Biochemist: Which surface of the target does this binder cover? The target is a DUF302 domain-containing protein from Acidilobus, and the sequence I have may be only one domain of it.
Target sequence: MKKIAAEAREVVKEIRDLGYRCSEPEDVGDCLESYVELDDNVVRLVFLQPRYTDLILVKLTDEVSGCEEAIYSPRGLYVLANNPREAADAIISKAKMLIAKPRSGPS
The binder is a nanobody, numbered here straight along its chain rather than by an antibody scheme.
Starting binder sequence: QVQLQESGGGLVQPGGSLRLSCAASGFTIRDYFLRWYRQAPGEEREFVAFIAARSGFTNYADSVKGRFTISRDNGKNTLYLQMNSLKPEDTAVYFCVAEDDSGEESWGQGTQVTVSS

Co-folded model of the target and the binder:
């Protein structure tokens, strides 16, 4: 938890440096979450702890469920990155993809 | 200066309702991430509800989903928490929190909610 919290704060800092409003990571039970705003849309970031690797793993989702439900949901996109700057770039790119989907998407 | 003042707490019977208010001054609540937290005696502070700055997206702790509703009135610069179907385990001091675009938090002083028969 401490290592993932430090990485999450660094990722959020990089997202803010890219010019996006992003909330501080919050421990909500079994995961850390943050919210990034893109204009009038928000994307939830769920920071996950991969085993046996230093890679940064983040799930991008629009679900308000708990950590486990968000992780196993088919909705959303994943980012796997080597460092906080790479993670932030990928998060923003994929967040734009997620909010660009029509409201009547495959749900 | 950013200032937050909670009100609306009190004593209520199980199954009852309360609406908490958080009056903000020194900033426009639309531009901040806003949250409610609560803390019961001897326990760690617990996340309750979140509302995003611009989009108005909301999220809740599992323990309060379906019973609590976070909202805001930008015209009154006030954050609300509507609490329905209250249970004894909801007894706590409730805090509103505003987070600016750099992650800095401003906290209110808290309002006591007591749910007891």
């Amino acid at each position: 938890m401490k290592k993932i919290a430090a990485e999450a704060r660094e990722v959020v800092k990089e997202i803010r440096d890219l010019g996006y409003r992003c909330s501080e990571p919050e421990d909500v039970g079994d995961c850390l979450e943050s919210y990034v705003e893109l204009d009038d849309n928000v994307v939830r970031l769920v920071f996950l702890q991969p085993r046996y690797t230093d890679l940064i793993l983040v799930k991008l989702t629009d679900e308000v469920s708990g950590c486990e439900e968000a992780i196993y949901s088919p909705r959303g996109l994943y980012v796997l990155a080597n460092n906080p700057r790479e993670a932030a770039d990928a998060i923003i790119s994929k967040a734009k993809m997620l909010i660009a989907k029509p409201r009547s998407g495959p749900s | 200066q950013v200032q937050l003042q909670e009100s609306g707490g009190g004593l209520v019977q199980p199954g009852g309702s309360l609406r908490l208010s958080c009056a903000a001054s020194g900033f426009t609540i639309r531009d901040y991430f806003l949250r409610w937290y609560r803390q019961a005696p001897g326990e760690e502070r617990e996340f309750v509800a979140f509302i995003a700055a611009r989009s108005g997206f909301t999220n809740y702790a599992d323990s309060v989903k379906g019973r609590f509703t976070i909202s805001r009135d930008n015209g009154k610069n006030t954050l609300y928490l509507q609490m329905n179907s209250l249970k004894p385990e909801d007894t706590a001091v409730y805090f509103c929190v505003a987070e600016d675009d750099s992650g800095e938090e401003s906290w209110g002083q808290g309002t006591q909610v007591t749910v007891s028969s």

Structural biologist: It covers a patch with two characters. One side is a loop running from R21 through C22, S23 and E24 to E26, with R16 on a nearby helix. The other is a strand surface with Y35, E37 and V42. So the target offers acidic side chains, two arginines and some greasy, aromatic surface. In the starting model, the binder's CDR1 and CDR3 mostly face the loop and helix, while CDR2 lies over the strands. Nothing here is measured: the structures are computed, and the effect of each change is inferred from how favorably a structure prediction model rates the interface.

Biochemist: Trial 1 combines N59->S in CDR2 with G103->V in CDR3. N59 hydrogen-bonds to target Y35 and rests against V64, while G103 only grazes R16 and E24. Is this variant expected to keep, gain or lose binding?

Structural biologist: It is likely to lose binding, so the parent stays as it is. The model doesn't place either new side chain reliably, so the contacts can't explain the loss or say which change matters.

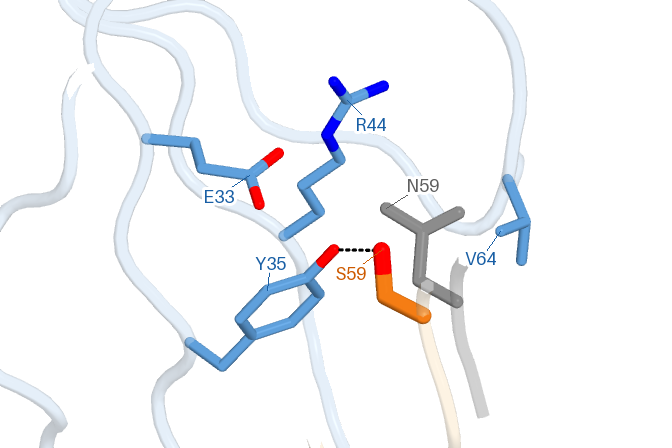
Binder change N59->S, with the old side chain in gray, the new one in orange and target residues, including Y35 and V64, in blue. Throughout, dashed lines are the polar contacts of just the one model drawn; the description keeps to bonds found in a majority of the models.

Biochemist: Trial 2 makes T58->I and N59->V, both in CDR2. T58 makes only a slight contact with V64, and N59 has the Y35 and V64 contacts we just covered. Is the pair likely to be harmful?

Structural biologist: No, it is likely neutral, and the parent is kept. V59 gives up the hydrogen bond but packs against Y35, and I58 still has only a slight contact with V64. Greasy contact with the tyrosine may make up for the lost polar one.

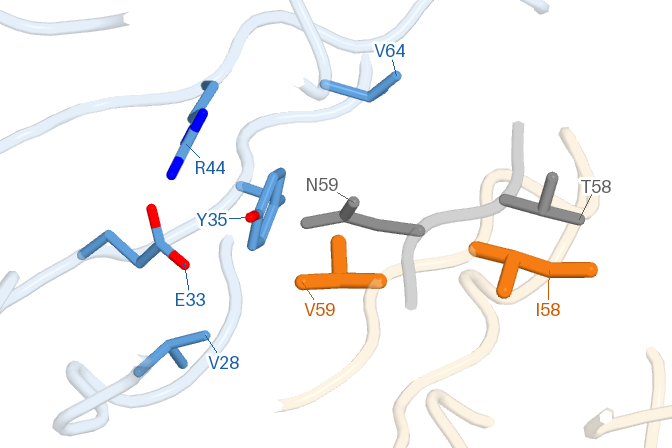
Binder changes T58->I and N59->V beside target residues including Y35 and V64.

Biochemist: Trial 3 pairs A53->R with N59->L, again in CDR2. The backbone of A53 hydrogen-bonds to E37, and N59 is the same asparagine as before. Would this be considered an affinity-maturing change?

Structural biologist: No, it is predicted to erode affinity by a large margin, so the parent stands. Neither new side chain gets a dependable position. Both are bulkier than what they replace, so crowding is possible, but the pair can't be separated.

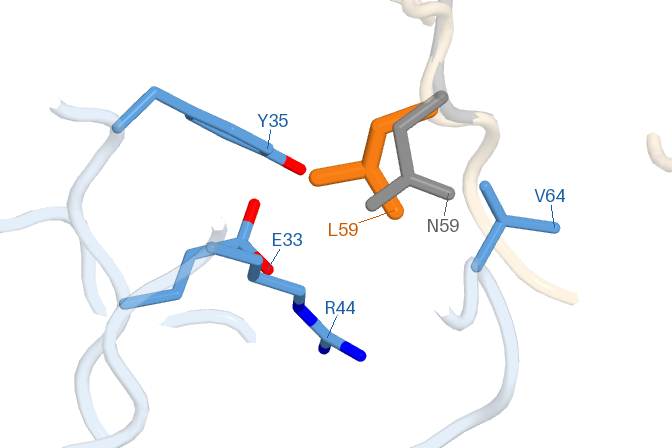
Binder change N59->L, laid onto the earlier design's pose, near target Y35 and V64.

Biochemist: Trial 4 changes F33->W in CDR1 and R54->N in CDR2. F33 packs against R21, C22, S23 and E37. R54 hydrogen-bonds to E37 through its backbone, though its positive charge sits near R21. Is the result a worse binder than the parent?

Structural biologist: Yes, it is predicted to bind worse, and the parent is unchanged. The placement is again too uncertain to read contacts from. A larger ring at 33 or a missing charge at 54 could be responsible, and this trial can't tell us which.

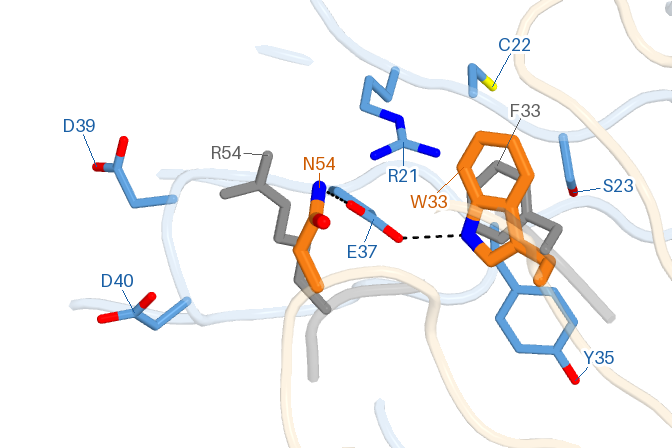
Binder changes F33->W and R54->N near target residues including R21, S23 and E37.

Biochemist: Trial 5 returns to N59->S, now with E105->F in CDR3. N59 still bonds to Y35 and packs on V64, while E105 has no steady contact with the target. Does this pair damage the interface?

Structural biologist: No, it likely benefits binding, and plainly so. Both changes are carried forward into a new parent. S59 keeps the hydrogen bond to Y35 and packs on it, while F105 now packs against E24. Replacing an acidic side chain close to an acidic target residue may help, though the credit belongs to the pair. The result also shows that S59 can sit in a good design, which throws some suspicion on G103->V in trial 1.

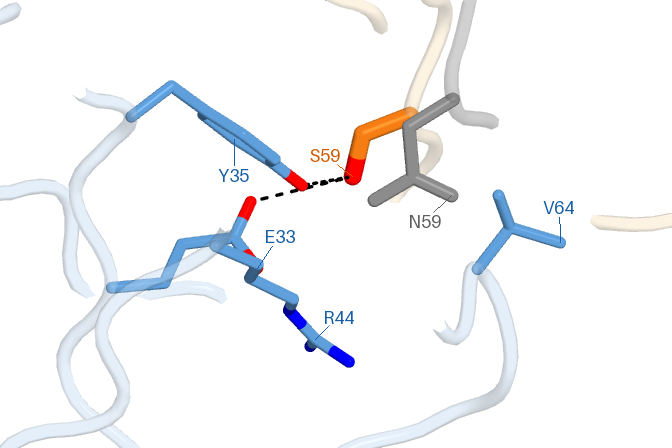
Binder change N59->S beside target residues including E33 and Y35.

Biochemist: Trial 6 makes F57->T and S59->N in CDR2. F57 packs on Y35, V42 and V64, and S59 bonds to and packs on Y35. How would you categorise it: affinity-enhancing, affinity-reducing or affinity-neutral?

Structural biologist: Predicted affinity-neutral, so the parent holds. T57 loses Y35 but still touches V42 and V64, while N59 hydrogen-bonds to both E33 and Y35. Elsewhere, the binder's Y37 no longer packs on E26. The polar gain may offset the lost aromatic packing.

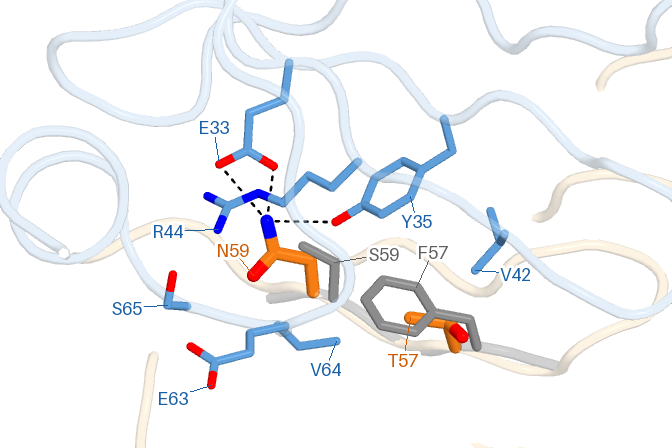
Binder changes F57->T and S59->N near target residues including E33, Y35, V42 and V64.

Biochemist: Trial 7 is a single change, A52->Y in CDR2. A52 just brushes E37. Should we expect binding to be kept, gained or lost?

Structural biologist: It is likely to gain binding, and Y52 joins the parent. The tyrosine hydrogen-bonds to E37 and packs on both E37 and V42. The model also shows R35 packing on E26, R54 forming a salt bridge with D40 and D101 packing on R21. In exchange, F33 leaves E37, as do the backbone hydrogen bonds from A53 and R54. A large aromatic side chain with a polar group probably suits a spot that offers both an acid and a valine.

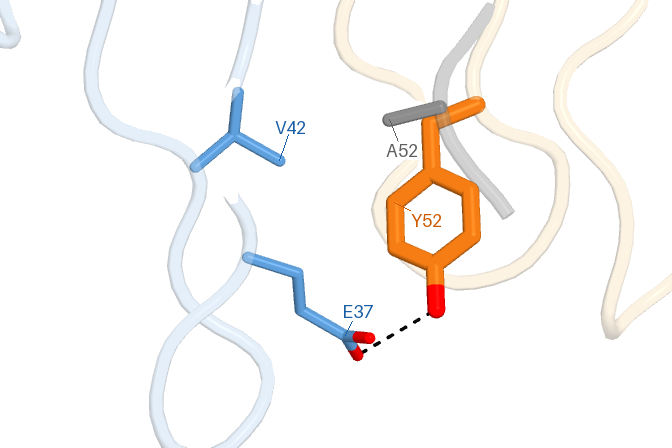
Binder change A52->Y against target E37 and V42.

Biochemist: Trial 8 puts tyrosines at two more CDR2 positions, R54->Y and F57->Y. R54 has its salt bridge with D40, and F57 packs on Y35 and V42. Is that likely to be harmful?

Structural biologist: Yes, likely very harmful, so the parent remains. Y57 keeps its predecessor's contacts. Y54 packs on D40 but can't replace the salt bridge, and the framework residue F47 loses its packing on E26. The missing positive charge is the clearest visible cost, though the two changes were never modelled apart.

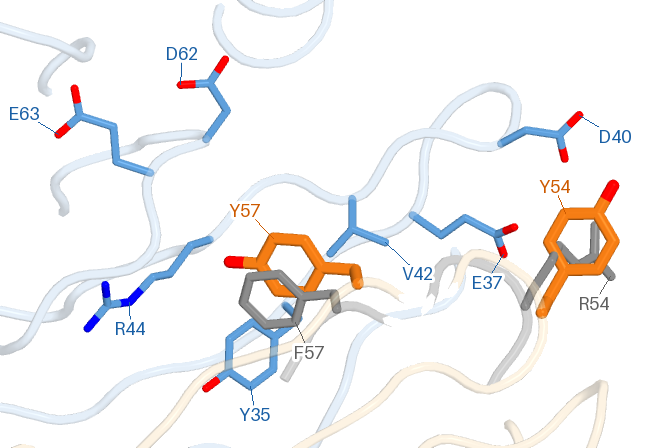
Binder changes R54->Y and F57->Y near target residues including Y35, D40 and V42.

Biochemist: Trial 9 combines R35->Q in CDR1 with F57->L in CDR2. R35 forms a salt bridge with E26, packs on it and hydrogen-bonds to the backbone of E24. F57 packs on Y35 and V42. Would this mature affinity?

Structural biologist: No, it is predicted to erode affinity severely, and the parent is kept. Q35 retains only a hydrogen bond to E26, and L57 touches Y35 but not V42. The binder's E99 also ends up near E26, like charge beside like. Losing a positive charge in an acidic area is a reasonable suspect, but L57 may contribute.

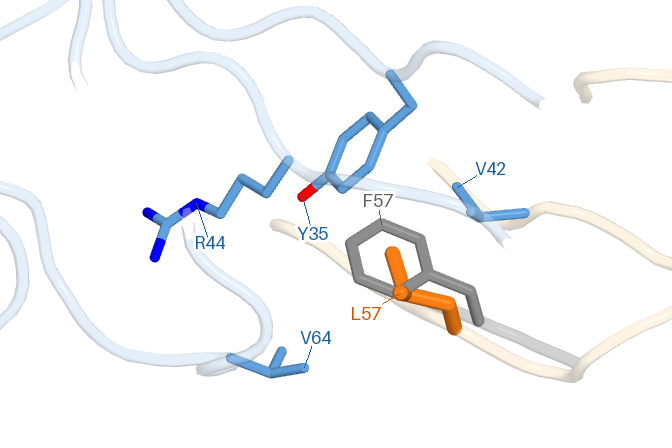
Binder change F57->L near target residues including Y35 and V42.

Biochemist: Trial 10 is D31->N in CDR1. D31 hydrogen-bonds to R21 through its backbone. Does the change make a worse binder than the parent?

Structural biologist: No, it is predicted to bind about the same, so the parent is not replaced. N31 makes the same backbone hydrogen bond, although R35 no longer packs on E26. The contact with R21 doesn't depend on the side chain, which may be why the swap matters so little.

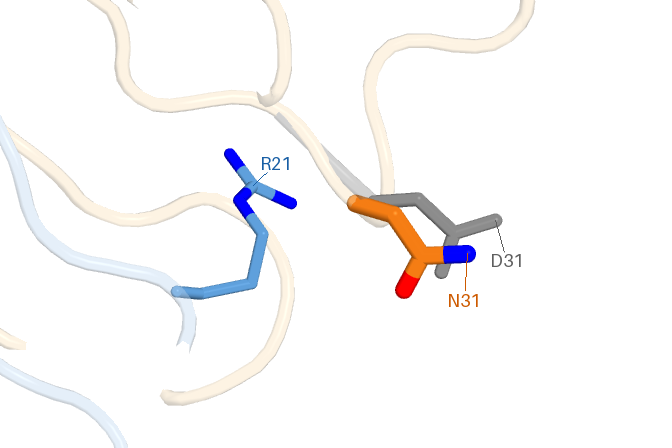
Binder change D31->N beside target R21.

Biochemist: Trial 11 tests the same position with something much larger, D31->W. The starting contact is again that backbone hydrogen bond to R21. Does the tryptophan damage the interface?

Structural biologist: No, binding likely holds, and the parent stays. W31 keeps the backbone bond, and its big side chain adds no listed contact. That again suggests this side chain counts for little.

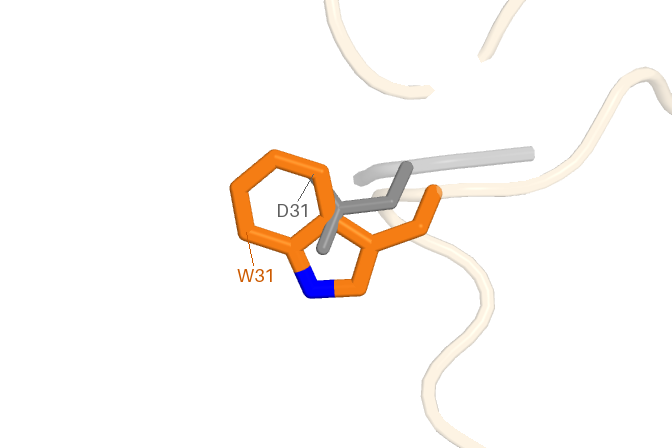
Binder change D31->W, with no target residue close enough to be drawn.

Biochemist: Trial 12 pairs F57->I in CDR2 with S102->A in CDR3. F57 packs on Y35 and V42, and S102 hydrogen-bonds to R16 through its backbone. Enhancing, reducing or neutral?

Structural biologist: Predicted affinity-enhancing, by a plain step, and both changes enter the parent. I57 keeps the packing on Y35 and V42, while A102 only skims R16. Several contacts disappear: R35 packing on E26, the R54 salt bridge with D40 and the S59 hydrogen bond to Y35. The contacts therefore don't explain the gain.

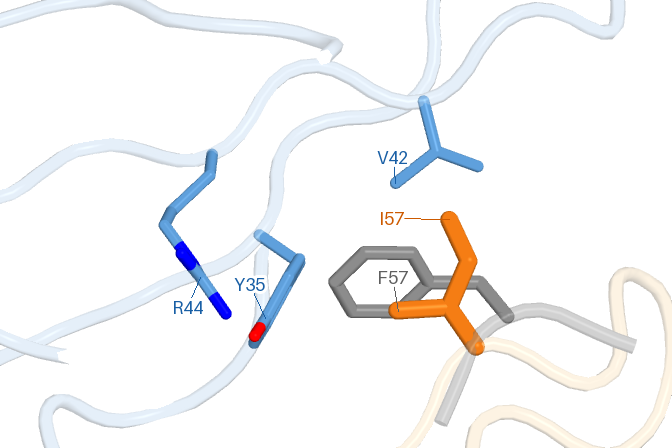
Binder change F57->I against target residues including Y35 and V42.

Biochemist: Trial 13 brings back D31->N and adds G103->N in CDR3. D31 has its backbone bond to R21, and G103 is barely in contact with R16 and E24. Will binding be kept, gained or lost?

Structural biologist: It is likely to be lost, and the parent is unchanged. Yet N103 hydrogen-bonds to R16, packs on it and reaches the backbone of C22. N31 keeps its backbone bond, and R35 packs on E26 again. On contacts alone this looks richer, so they don't account for the loss. D31->N was neutral by itself in an earlier parent, which points towards position 103 without proving it.

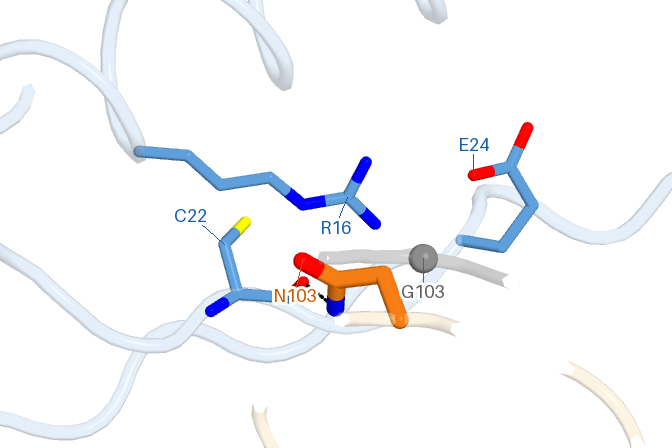
Binder change G103->N near target R16, C22 and E24.

Biochemist: Trial 14 is R35->E in CDR1. R35 has its salt bridge with E26 and a hydrogen bond to the backbone of E24. Is reversing the charge likely to be harmful?

Structural biologist: Yes, likely very harmful, so R35 stays in the parent. The model gives no trustworthy position for E35, but an acidic side chain facing E24 and E26 should be repelled. With only one change made, the predicted loss belongs to this position.

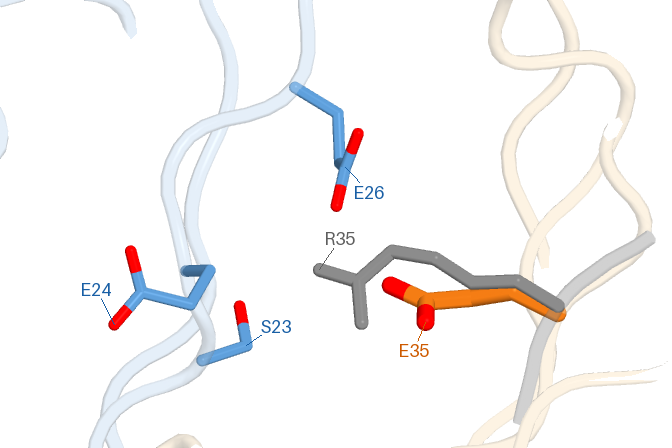
Binder change R35->E near target S23, E24 and E26.

Biochemist: Trial 15 reverses one earlier step, A102->S in CDR3. A102 has only a slight contact with R16. Would restoring the serine mature affinity?

Structural biologist: No, affinity is predicted to stay flat, and the parent keeps A102. S102 regains the backbone hydrogen bond to R16, but D101 stops packing on R21, so one may balance the other. This also suggests that F57->I, rather than S102->A, accounts for most of the gain in trial 12.

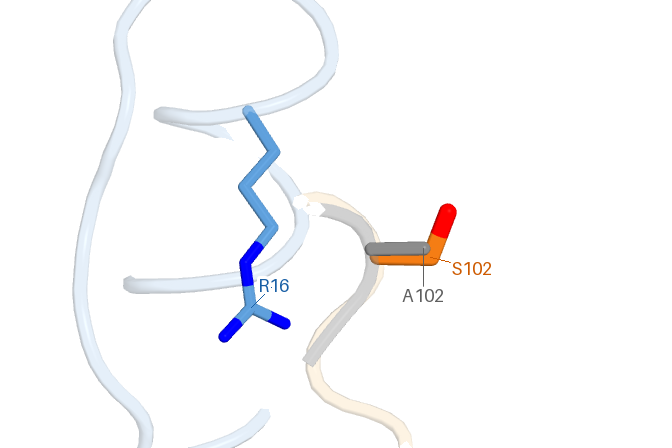
Binder change A102->S beside target R16.

Biochemist: Trial 16 changes Y52->R in CDR2. Y52 hydrogen-bonds to E37 and packs on E37 and V42. An arginine could pair with that acid, so is this a worse binder than the parent?

Structural biologist: Yes, it is predicted to bind worse, and Y52 is retained. R52 does form a salt bridge with E37 and packs on it, but it loses V42 and brings its charge near R21. R54 also gives up its own salt bridge with E37. A second arginine may largely duplicate a charge contact the parent already has, at the price of greasy packing.

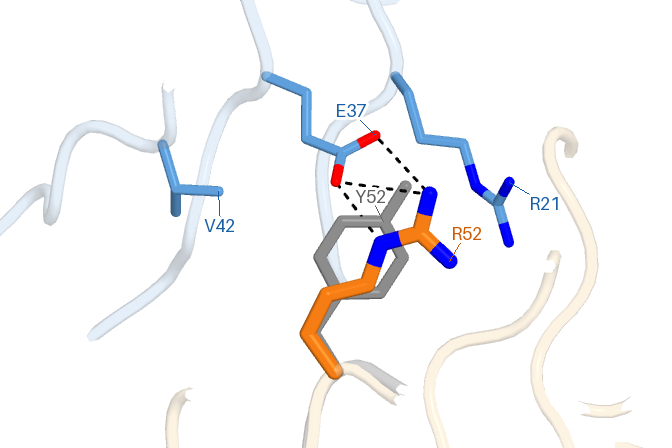
Binder change Y52->R near target R21, E37 and V42.

Biochemist: Trial 17 is F50->I in CDR2. F50 packs on S23 and Y35. Does the smaller side chain damage the interface?

Structural biologist: Yes, binding likely suffers badly, so F50 stays in the parent. I50 scarcely reaches S23 or Y35. The isoleucine is probably too small to fill the space the aromatic ring occupies.

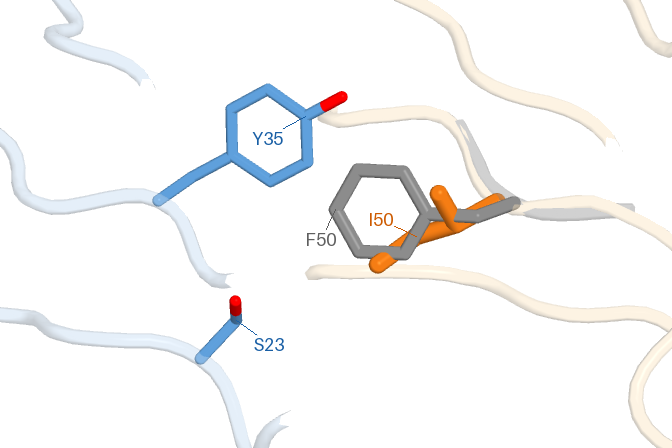
Binder change F50->I near target S23 and Y35.

Biochemist: Trial 18 makes D31->N in CDR1 and Y52->A in CDR2. D31 has the backbone bond to R21, and Y52 holds E37 and V42. How would you categorise it?

Structural biologist: Predicted affinity-reducing, by a large margin, so the parent is kept. N31 holds its backbone bond, but A52 only grazes E37. F33 packs on E37 again, and the backbone bonds from A53 and R54 to E37 return, while R54 loses its salt bridge there and I57 leaves Y35. Since D31->N was neutral alone, losing the tyrosine is the likelier cause.

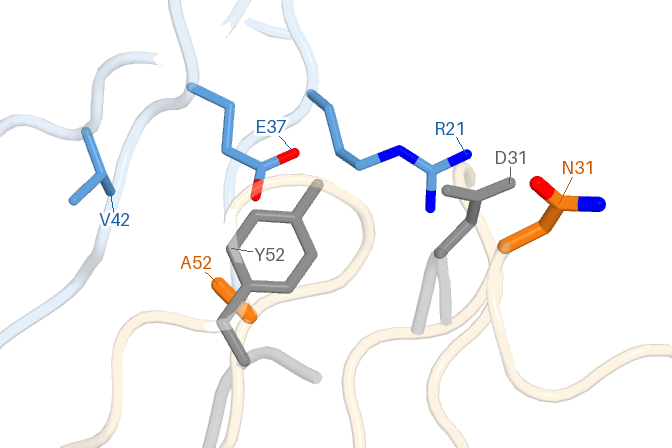
Binder changes D31->N and Y52->A near target R21, E37 and V42.

Biochemist: Which design is the overall best, then?

Structural biologist: It is the parent that came out of trial 12, which carries N59->S, E105->F, A52->Y, F57->I and S102->A. It is predicted to be far better than the start, with a confidently modelled interface. Whether it really binds is unknown.
Final binder sequence: QVQLQESGGGLVQPGGSLRLSCAASGFTIRDYFLRWYRQAPGEEREFVAFIYARSGITSYADSVKGRFTISRDNGKNTLYLQMNSLKPEDTAVYFCVAEDDAGEFSWGQGTQVTVSS

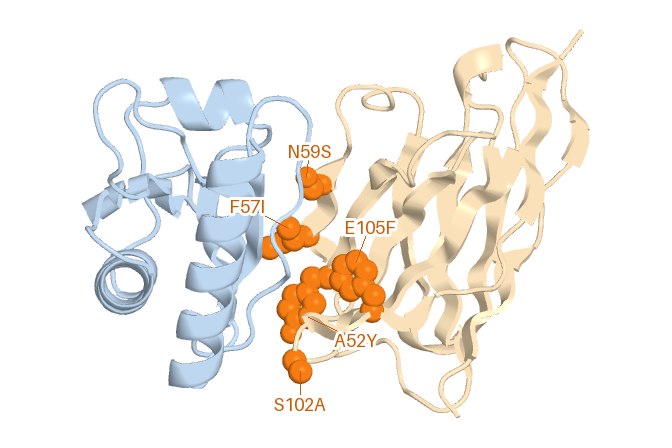
The whole final complex, with the target in pale blue, the binder in pale orange and the side chains that differ from the start as orange spheres.

Biochemist: What does this target want from a binder?

Structural biologist: On the acidic loop, the predictions favor a positive charge at position 35, where R35 meets E24 and E26. Glutamate fails there alone, and glutamine fails alongside another change. Arginine also looks preferable at 54, where it pairs with E37 in the final model, but both replacements came with partners, so that lesson is softer.

Over the strands, they favor large aromatics at 50 and 52. F50 covers S23 and Y35, while Y52 combines a hydrogen bond to E37 with packing on V42. Neither alanine nor arginine does that job as well. Position 57 wants a greasy side chain against Y35 and V42. Isoleucine looks best, though it arrived with S102->A, and the poor results for tyrosine and leucine came with changes to important arginines.

Biochemist: And where is there freedom, or danger?

Structural biologist: Position 31 is forgiving because its contact comes from the backbone, and 102 accepts serine or alanine. Position 59 tolerates several small or medium side chains. F105 seems useful beside E24, but it was only tried together with N59->S. The predictions advise against acidic side chains facing E24 and E26, against trimming the aromatics at 50 and 52, and, more tentatively, against replacing G103, since both attempts lost in company. Extra contacts alone are no guarantee: N103 gained several, and its design was still predicted to be worse.